Reading an antibody interface on a DUF424 domain-containing protein

The surface this antibody Fv covers centres on a helix rich in charged side chains, with a largely nonpolar patch on one side and an arginine-bearing loop on the other. It belongs to a DUF424 domain-containing protein from Euryarchaeota.

The target sequence is: MYLKIHNIPGQGSILAACDAELMGKTLTSPLCDVEIDPSFYGDTRATEEELLAALADVCSANLMGKRVCDIAIKAGLLEIESCLLIEGVPHAQIYGV

The starting binder is: VH: EVQLVQSGAEVKKPGSSVKVSCKASGGSFRKLAISWVRQAPGQGLEWMGAIFLPFDSIDYAQKFQGRVTITADESTSTAYMELSSLRSEDTAVYYCARGIVDSGGLDYWGQGTLVTVSS VL: NFMLTQPHSVSESPGKTVTISCTRSSGSILYTGVQWYQQRPGSAPTTVIYENNKRPSGVPDRFSGSIDSSSNSASLTISGLKTEDEADYYCQSLDDIINVVIFGGGTKLTVL

Co-folded model of the target and the binder:
């Protein structure tokens, strides 16, 4: 997977993580196109252990893909019913850990 | 405990198809990932593909793309693997197993289904 | 995609310790967890190690798993070898770029 932590003044830390296979793809929804871009999700590969550590440290998370969402579900941080599907790909926002 | 029970052994002719069933019990079927793995006599394990039931997403190994179809029936808690255009080298034991999507790991294996392709 | 390379066979005496290696050909072995399966003749595989070093319930603590990032390899270690440990052992990882499960070629363990 890929992950990046965004430190935004006044907003705290935001984790962006995506499945590795999604990097560089564009997913189409009824509202807009979603580009899986390294500027947001990072360009450095990460492990599940690194994702879990980052999830424990951030105020919010943006997760794209079945693997990153499933890791958060297994950790008890995300309910599967809170995921949206974009071209069959799970997407989730987590607020307040 | 999740238990996976597969359909019985089959003898098939070359060019035909086989559909193996995998019935799950002891858990919520909608929460499962089911992988299919085969093993030819005297050979190692070969992953064929998987279905992740929470999102109805399916992945196929490139070697089997176009010949394998993985489906599921929630009403019977049963997953299926169909392999078409059978050849003698498709003679193998076919396993289903519960997949762990985050690691790709497999636990709770079915008993296996022997498929023999013979002319 | 990558390959996982295991020795074809290993052997050791009862009561001794054996280590089975699993080397990943490309990309870091750390990106996804490594699983280990035991398969006795005529039986389905069973999981002895998952997520690099975790044991399922019922697997004895003489089975252990480890990762060496410098050699890009995983290891299964079995201490206090018993004759019932004689089996084929497979390592497994996920290629999460193409979303496929990769097995090692398998290692036949003989307990002499």
């Amino acid at each position: 997977m890929y992950l990046k932590i965004h430190n935004i003044p006044g907003q705290g830390s935001i984790l962006a993580a995506c499945d590795a296979e999604l990097m560089g793809k564009t997913l189409t929804s009824p509202l807009c196109d979603v580009e899986i871009d390294p500027s947001f999700y990072g360009d450095t590969r990460a492990t599940e252990e690194e994702l879990l550590a980052a999830l424990a440290d951030v105020c919010s998370a943006n997760l794209m893909g079945k693997r990153v969402c499933d890791i958060a579900i297994k950790a008890g941080l995300l309910e599967i019913e809170s995921c949206l599907l974009i071209e069959g790909v799970p997407h989730a926002q987590i607020y307040g850990v | 405990e999740v238990q996976l029970v597969q359909s019985g052994a089959e003898v098939k002719k070359p060019g035909s198809s086989v559909k193996v069933s995998c019935k799950a019990s002891g858990g919520s079927f909608r929460k499962l990932a089911i992988s299919w793995v085969r093993q030819a006599p005297g050979q190692g394990l070969e992953w064929m593909g998987a279905i992740f039931l929470p999102f109805d997403s399916i992945d196929y190994a490139q070697k089997f793309q176009g010949r394998v179809t993985i489906t599921a029936d929630e009403s019977t808690s049963t997953a299926y693997m169909e392999l078409s255009s059978l050849r003698s080298e498709d003679t193998a034991v076919y396993y289903c197993a519960r997949g762990i999507v985050d690691s790709g790991g497999l636990d709770y294996w079915g008993q296996g289904t022997l498929v023999t392709v013979s002319s | 995609n990558f390959m996982l390379t295991q020795p074809h066979s290993v052997s050791e005496s009862p009561g001794k310790t054996v280590t089975i290696s699993c080397t990943r050909s490309s990309g870091s072995i750390l990106y996804t967890g490594v699983q280990w399966y035991q398969q006795r003749p005529g039986s389905a595989p069973t999981t002895v190690i998952y997520e690099n070093n975790k044991r399922p319930s019922g697997v004895p603590d003489r089975f252990s798993g480890s990762i060496d990032s410098s050699s890009n390899s995983a290891s299964l270690t079995i201490s206090g070898l018993k004759t019932e440990d004689e089996a084929d052992y497979y390592c497994q990882s996920l290629d999460d770029i193409i979303n496929v499960v990769i097995f090692g070629g398998g290692t036949k363990l003989t307990v002499l």

All structures and binding outcomes here are computed, not measured. Numbering runs sequentially along each chain, and binder residues are marked VH or VL. Each round makes substitutions in the current lead, the best design so far.

Which is predicted to bind more tightly, the VH F52->N + VL N99->Y variant or the starting design? The variant. In CDR-L3, VL Y99 trades a hydrogen bond to target R67 for packing against K66 and R67 of the central helix, whose long side chains can lie along a ring. In CDR-H2, VH N52 gives up packing on target K66 and D70 and only grazes K66. The tyrosine looks the likelier contributor, though neither change is tested alone. Both carry forward.

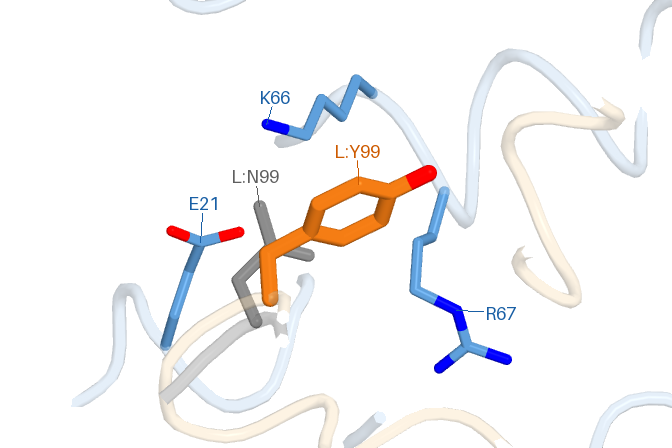
VL N99->Y near target E21, K66 and R67, with the old side chain gray, the new one orange and target residues blue. Only one of the repeated predictions is pictured each time, with dashes for its possible hydrogen bonds; the text counts only contacts that most of the models share.

Could you say whether VL Y31->F + VL L94->K is likely to hurt the interaction? Yes, it likely hurts badly. In the current lead, VL Y31 of CDR-L1 rests on target loop residues R45 and A46, and VL L94 on R67. The variant cannot be placed reliably. A lysine beside an arginine may be repelled, and the lost hydroxyl may also matter.

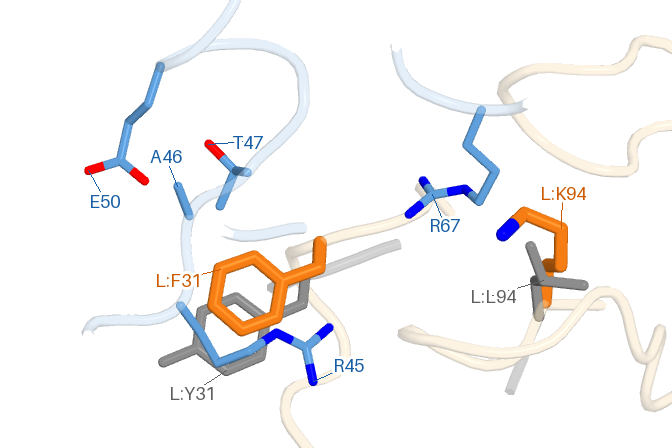
VL Y31->F + VL L94->K, overlaid on the lead's pose near target R45, A46 and R67.

Relative to the current lead, would VH V101->F + VL D96->Q be expected to raise or lower binding? Lower it sharply, most likely. VH V101 of CDR-H3 sits against target K66 and D70, while VL D96 forms salt bridges with target R45 and R67. No dependable pose emerges. Glutamine lacks the charge for those bridges, and phenylalanine may crowd the helix.

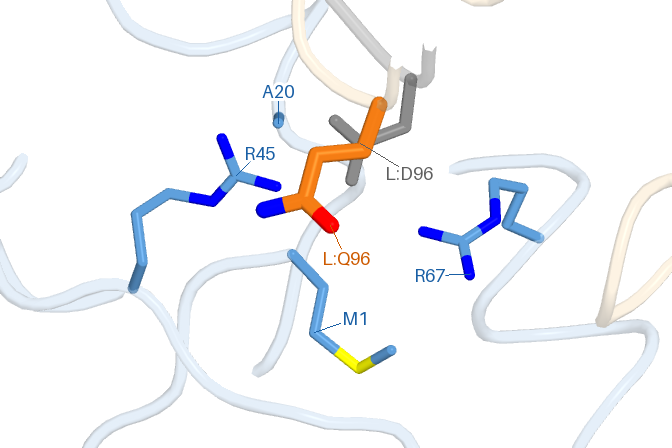
VL D96->Q, overlaid on the lead's pose near target R45 and R67.

Does VL Y31->D + VL Y99->D strengthen binding? No, predicted binding gets far weaker. The rings that cover target R45, A46, K66 and R67 are gone, and the new contacts are uncertain. Acids might seem natural partners for this basic surface, but they apparently cannot replace aromatic packing.

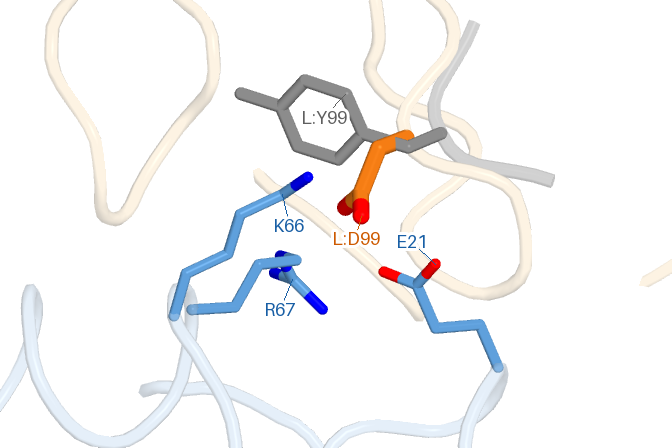
VL Y99->D, overlaid on the lead's pose near target E21, K66 and R67.

Would VL T32->M be a step backward? Yes, modelled binding worsens greatly. VL T32 only brushes target R67, and the variant has no trustworthy pose, so the contacts do not explain the loss. There may be no room for a longer side chain.

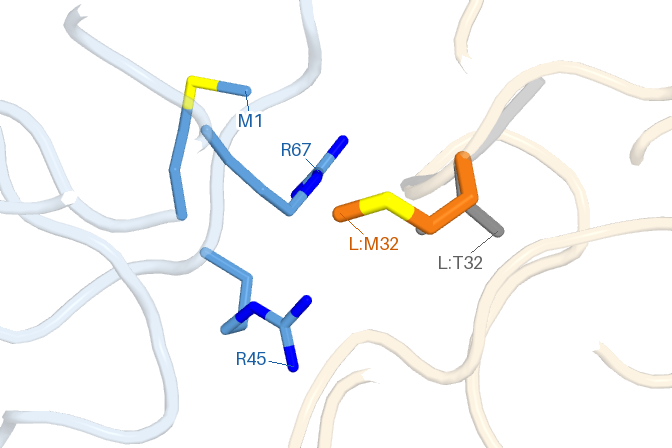
VL T32->M, overlaid on the lead's pose near target M1, R45 and R67.

Compare the VH D102->S variant with the current lead: which is predicted to bind more tightly? The variant, by a wide margin. The aspartate forms a salt bridge with target K74 but lies close to the acidic E48 and D70. Serine keeps the backbone hydrogen bonds to target R67 and D70 and the packing on D70 and I71, while hydrogen bonding to D70 and K74. A neutral hydroxyl probably suits these mixed charges because it bonds without repulsion. VH K31 also gains a salt bridge to target E81, and this variant becomes the current lead.

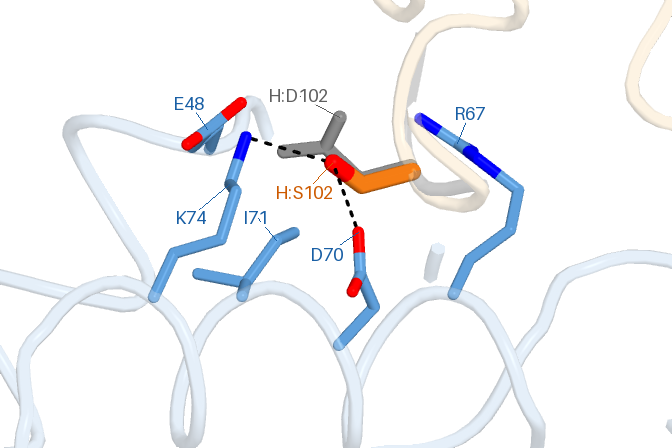
VH D102->S among target E48, R67, D70, I71 and K74.

Is VL E51->K + VL D96->Y likely to hurt the interaction? Yes, the predicted damage is severe. VL E51 of CDR-L2 lies near target E48 but pairs with K74, so lysine may just swap one repulsion for another. VL Y96 cannot keep the salt bridges to target R45 and R67. The variant's placement is unresolved.

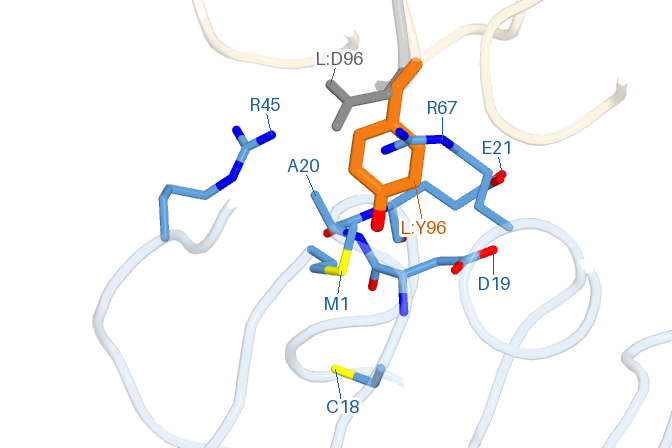
VL D96->Y, overlaid on the lead's pose near target E21, R45 and R67.

Would VH S102->G + VL I97->V be expected to raise or lower binding? Lower it considerably, most likely. Glycine keeps the backbone bonds to target R67 and D70 but loses the serine's other hydrogen bonds and packing. VL I97 rests on target A20, which valine scarcely reaches. The pose also shifts, and the bridge from VH K31 to target E81 breaks. Either substitution could be responsible.

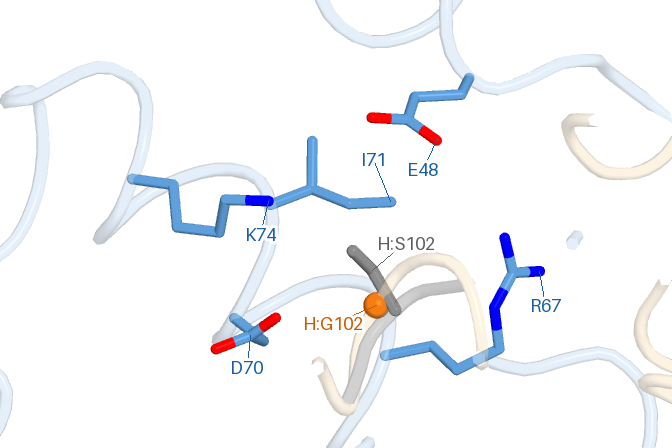
VH S102->G near target R67, D70 and K74.

Does VH S102->D + VL Y31->E strengthen binding? No, computed binding is much weaker, with no reliable pose. Aspartate returns a negative charge to the site beside target E48 and D70. An earlier lead holds its pose with that aspartate, so replacing the VL Y31 ring, which lies along target R45, A46 and T47, probably adds harm of its own.

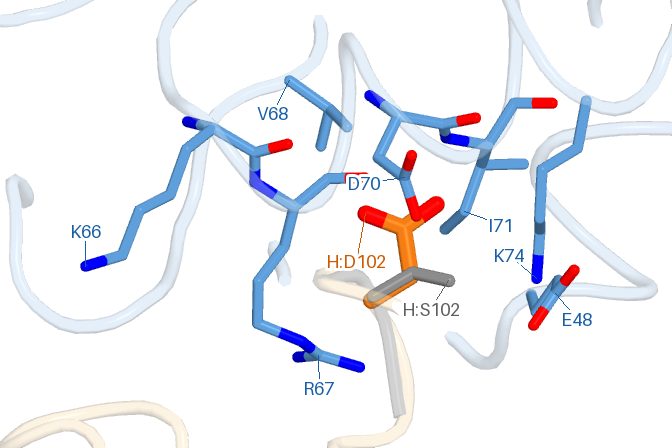
VH S102->D, overlaid on the lead's pose near target E48, D70 and K74.

Would VH V101->Y + VL Y99->E be a step backward for this binder? Yes, a large one is predicted. Both original residues lean on target K66, with the valine also against D70 and the tyrosine against R67. The new contacts are unclear, but one site may gain too much bulk while the other loses a useful ring.

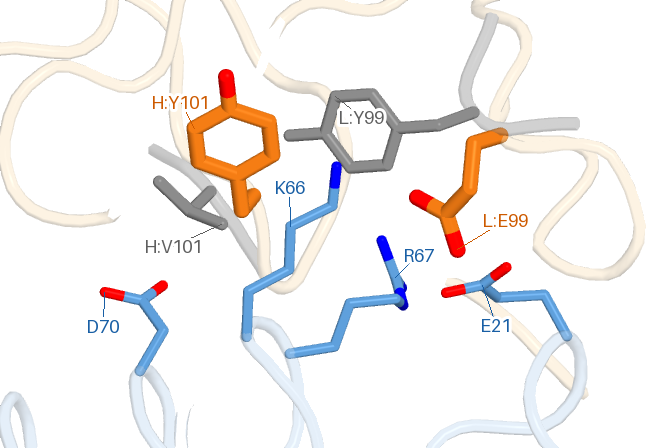
VH V101->Y + VL Y99->E near target E21, K66, R67 and D70.

Between the VH V101->T + VH S102->D variant and the current lead, which should bind more tightly? The current lead, by far, in the prediction. Trading the serine's hydroxyl for a charge beside target D70 is already unfavorable. Threonine is about valine's size, yet the variant finds no settled pose, suggesting that packing on target K66 and D70 needs a nonpolar side chain here.

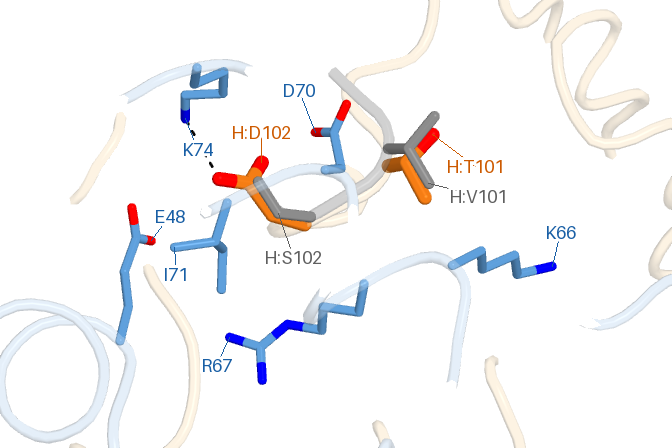
VH V101->T + VH S102->D near target K66, D70 and K74.

Can you tell whether VL L94->W + VL Y99->F is likely to hurt? Yes, it likely hurts a great deal. Both original side chains press on target R67, and the variant cannot be positioned with confidence. Tryptophan may be too large, though the missing tyrosine hydroxyl could contribute.

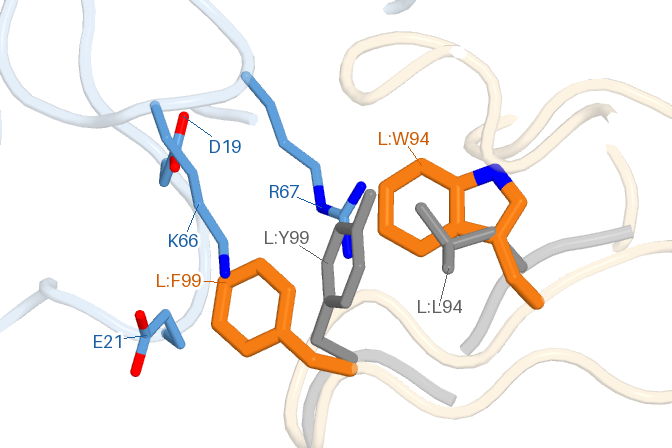
VL L94->W + VL Y99->F near target D19, E21, K66 and R67.

Relative to the current lead, should VL D96->Y raise or lower binding? Lower it steeply, most likely. This change alone leaves the pose in doubt. The natural inference is that the salt bridges to target R45 and R67 anchor the binder, and a bulky neutral ring cannot stand in for them.

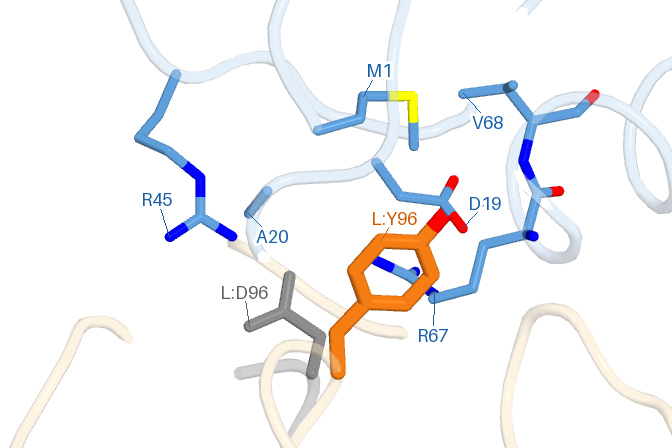
VL D96->Y, overlaid on the lead's pose near target M1, R45 and R67.

Does VL L94->F + VL D96->E strengthen binding? No, it is predicted to be far weaker, and no clear pose results. Glutamate keeps the charge that pairs with target R45 and R67, but its extra length may misplace it. Alternatively, phenylalanine may fit poorly where leucine meets R67.

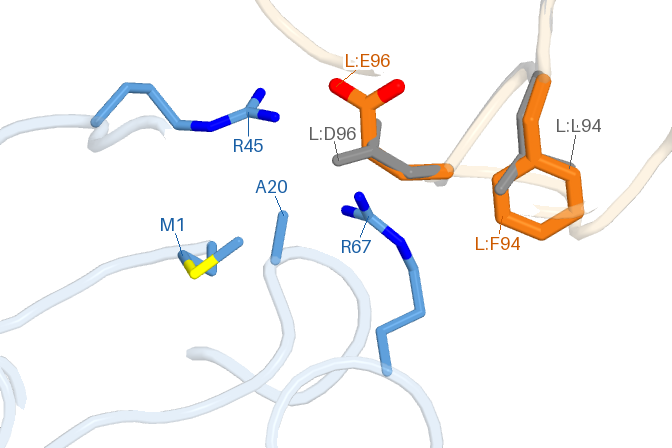
VL L94->F + VL D96->E, overlaid on the lead's pose near target R45 and R67.

Would VH N52->F + VH F55->W be a step backward? No, a predicted step forward. VH F52 restores packing on target K66. VH W55 keeps the phenylalanine's contacts with target K66, C83, L85 and P90 and extends to I73 and I80, plausibly filling the nonpolar patch better. VL D96 also gains hydrogen bonds to the backbone of target M1 and E21, while VL I97 loosens from target A20. The substitutions are not tested separately, and both carry forward.

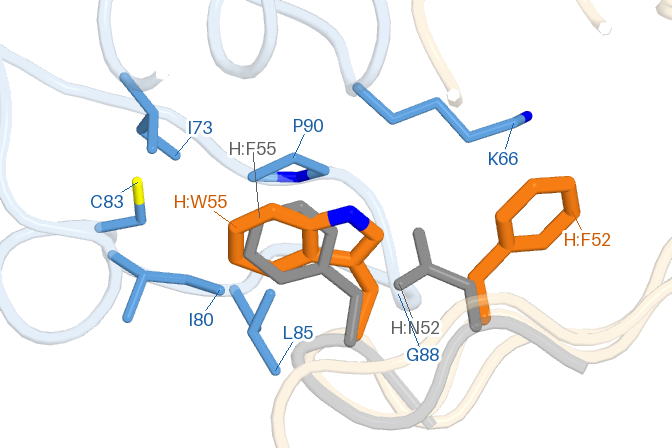
VH N52->F + VH F55->W near target K66, I73, I80, C83, L85 and P90.

Compare the VH W55->F + VL T32->S variant with the current lead: which binds more tightly? Neither; they look equivalent in the model. VH F55 lets go of target I73 and C83 but holds K66, I80, L85 and P90, and VL S32 skims target R67 as threonine does. This cautions against crediting the previous gain to tryptophan alone. The current lead stays.

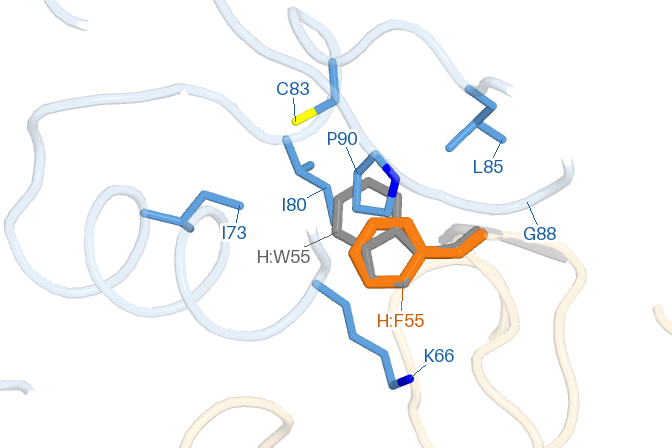
VH W55->F near target I73, I80, C83, L85 and P90.

Could you say whether VH S57->A + VH S102->G is likely to hurt the interaction? Yes, it likely does. VH position 57 hardly meets target G88 with either side chain. Glycine again loses the hydroxyl's bonds to target D70 and K74 and the packing on D70 and I71, making it the more plausible cause.

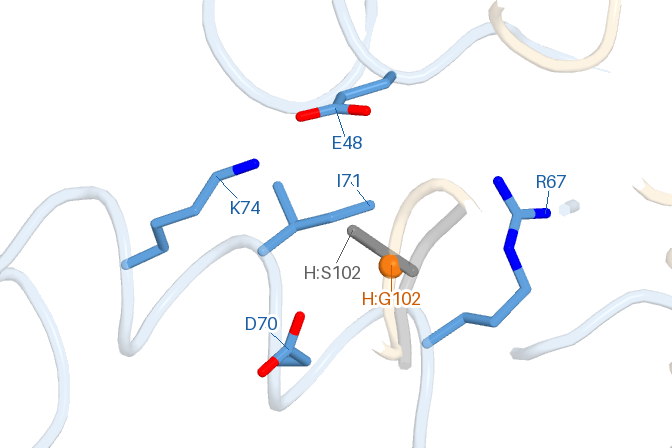
VH S102->G near target D70, I71 and K74.

Would VH W55->L + VL I97->N be expected to raise or lower binding? Lower it greatly, most likely. Leucine retains only target L85 and P90 from the tryptophan's broad footprint. VL N97 turns a glancing contact with target R45 into a hydrogen bond, but VL L94 comes off target R67. The lost packing probably outweighs the polar gains.

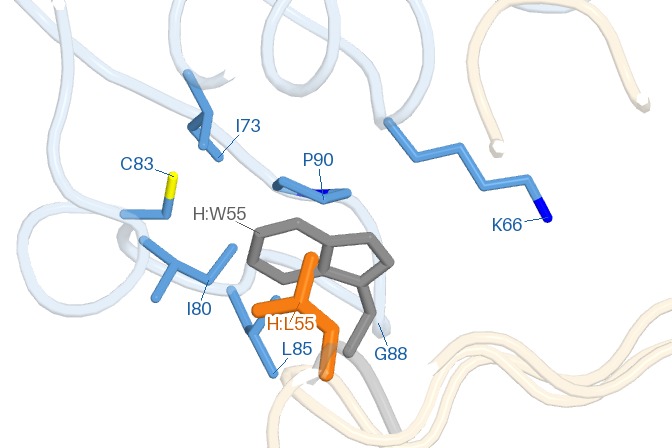
VH W55->L near target K66, I73, I80, L85 and P90.

The best design overall comes from round 15 and is predicted to bind far better than the start. It carries VH F55->W + VH D102->S + VL N99->Y, with VH position 52 back at phenylalanine.

Its sequence is: VH: EVQLVQSGAEVKKPGSSVKVSCKASGGSFRKLAISWVRQAPGQGLEWMGAIFLPWDSIDYAQKFQGRVTITADESTSTAYMELSSLRSEDTAVYYCARGIVSSGGLDYWGQGTLVTVSS VL: NFMLTQPHSVSESPGKTVTISCTRSSGSILYTGVQWYQQRPGSAPTTVIYENNKRPSGVPDRFSGSIDSSSNSASLTISGLKTEDEADYYCQSLDDIIYVVIFGGGTKLTVL

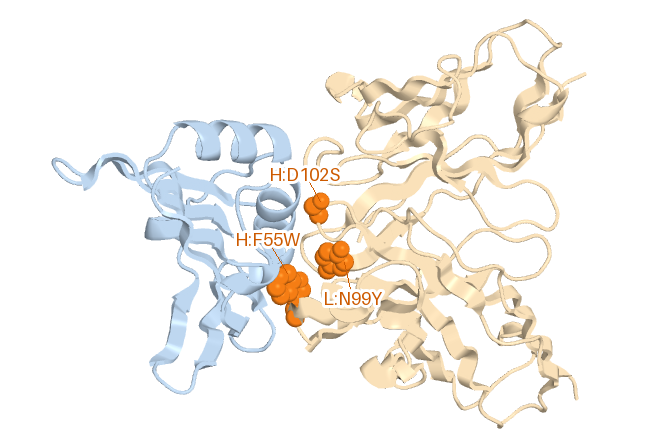
The final complex, with the target pale blue, the binder pale orange and side chains that differ from the start as orange spheres.

Along the target's central helix, the predictions favor a small neutral hydroxyl at VH 102 for target D70 and K74, a compact nonpolar valine at VH 101, and tyrosine at VL 99 across target K66 and R67. Around target R45 and R67 they favor aspartate at VL 96, supported by VL Y31 and VL L94. The nonpolar patch suits tryptophan or phenylalanine at VH 55, with VH F52 nearby on target K66.

The predictions disfavor aspartate at VH 102, tyrosine at VL 96 and methionine at VL 32, each tested alone. Less certainly, paired substitutions argue against glycine at VH 102, leucine at VH 55, rings at VH 101 or VL 94, and acids in place of VL Y31 or VL Y99.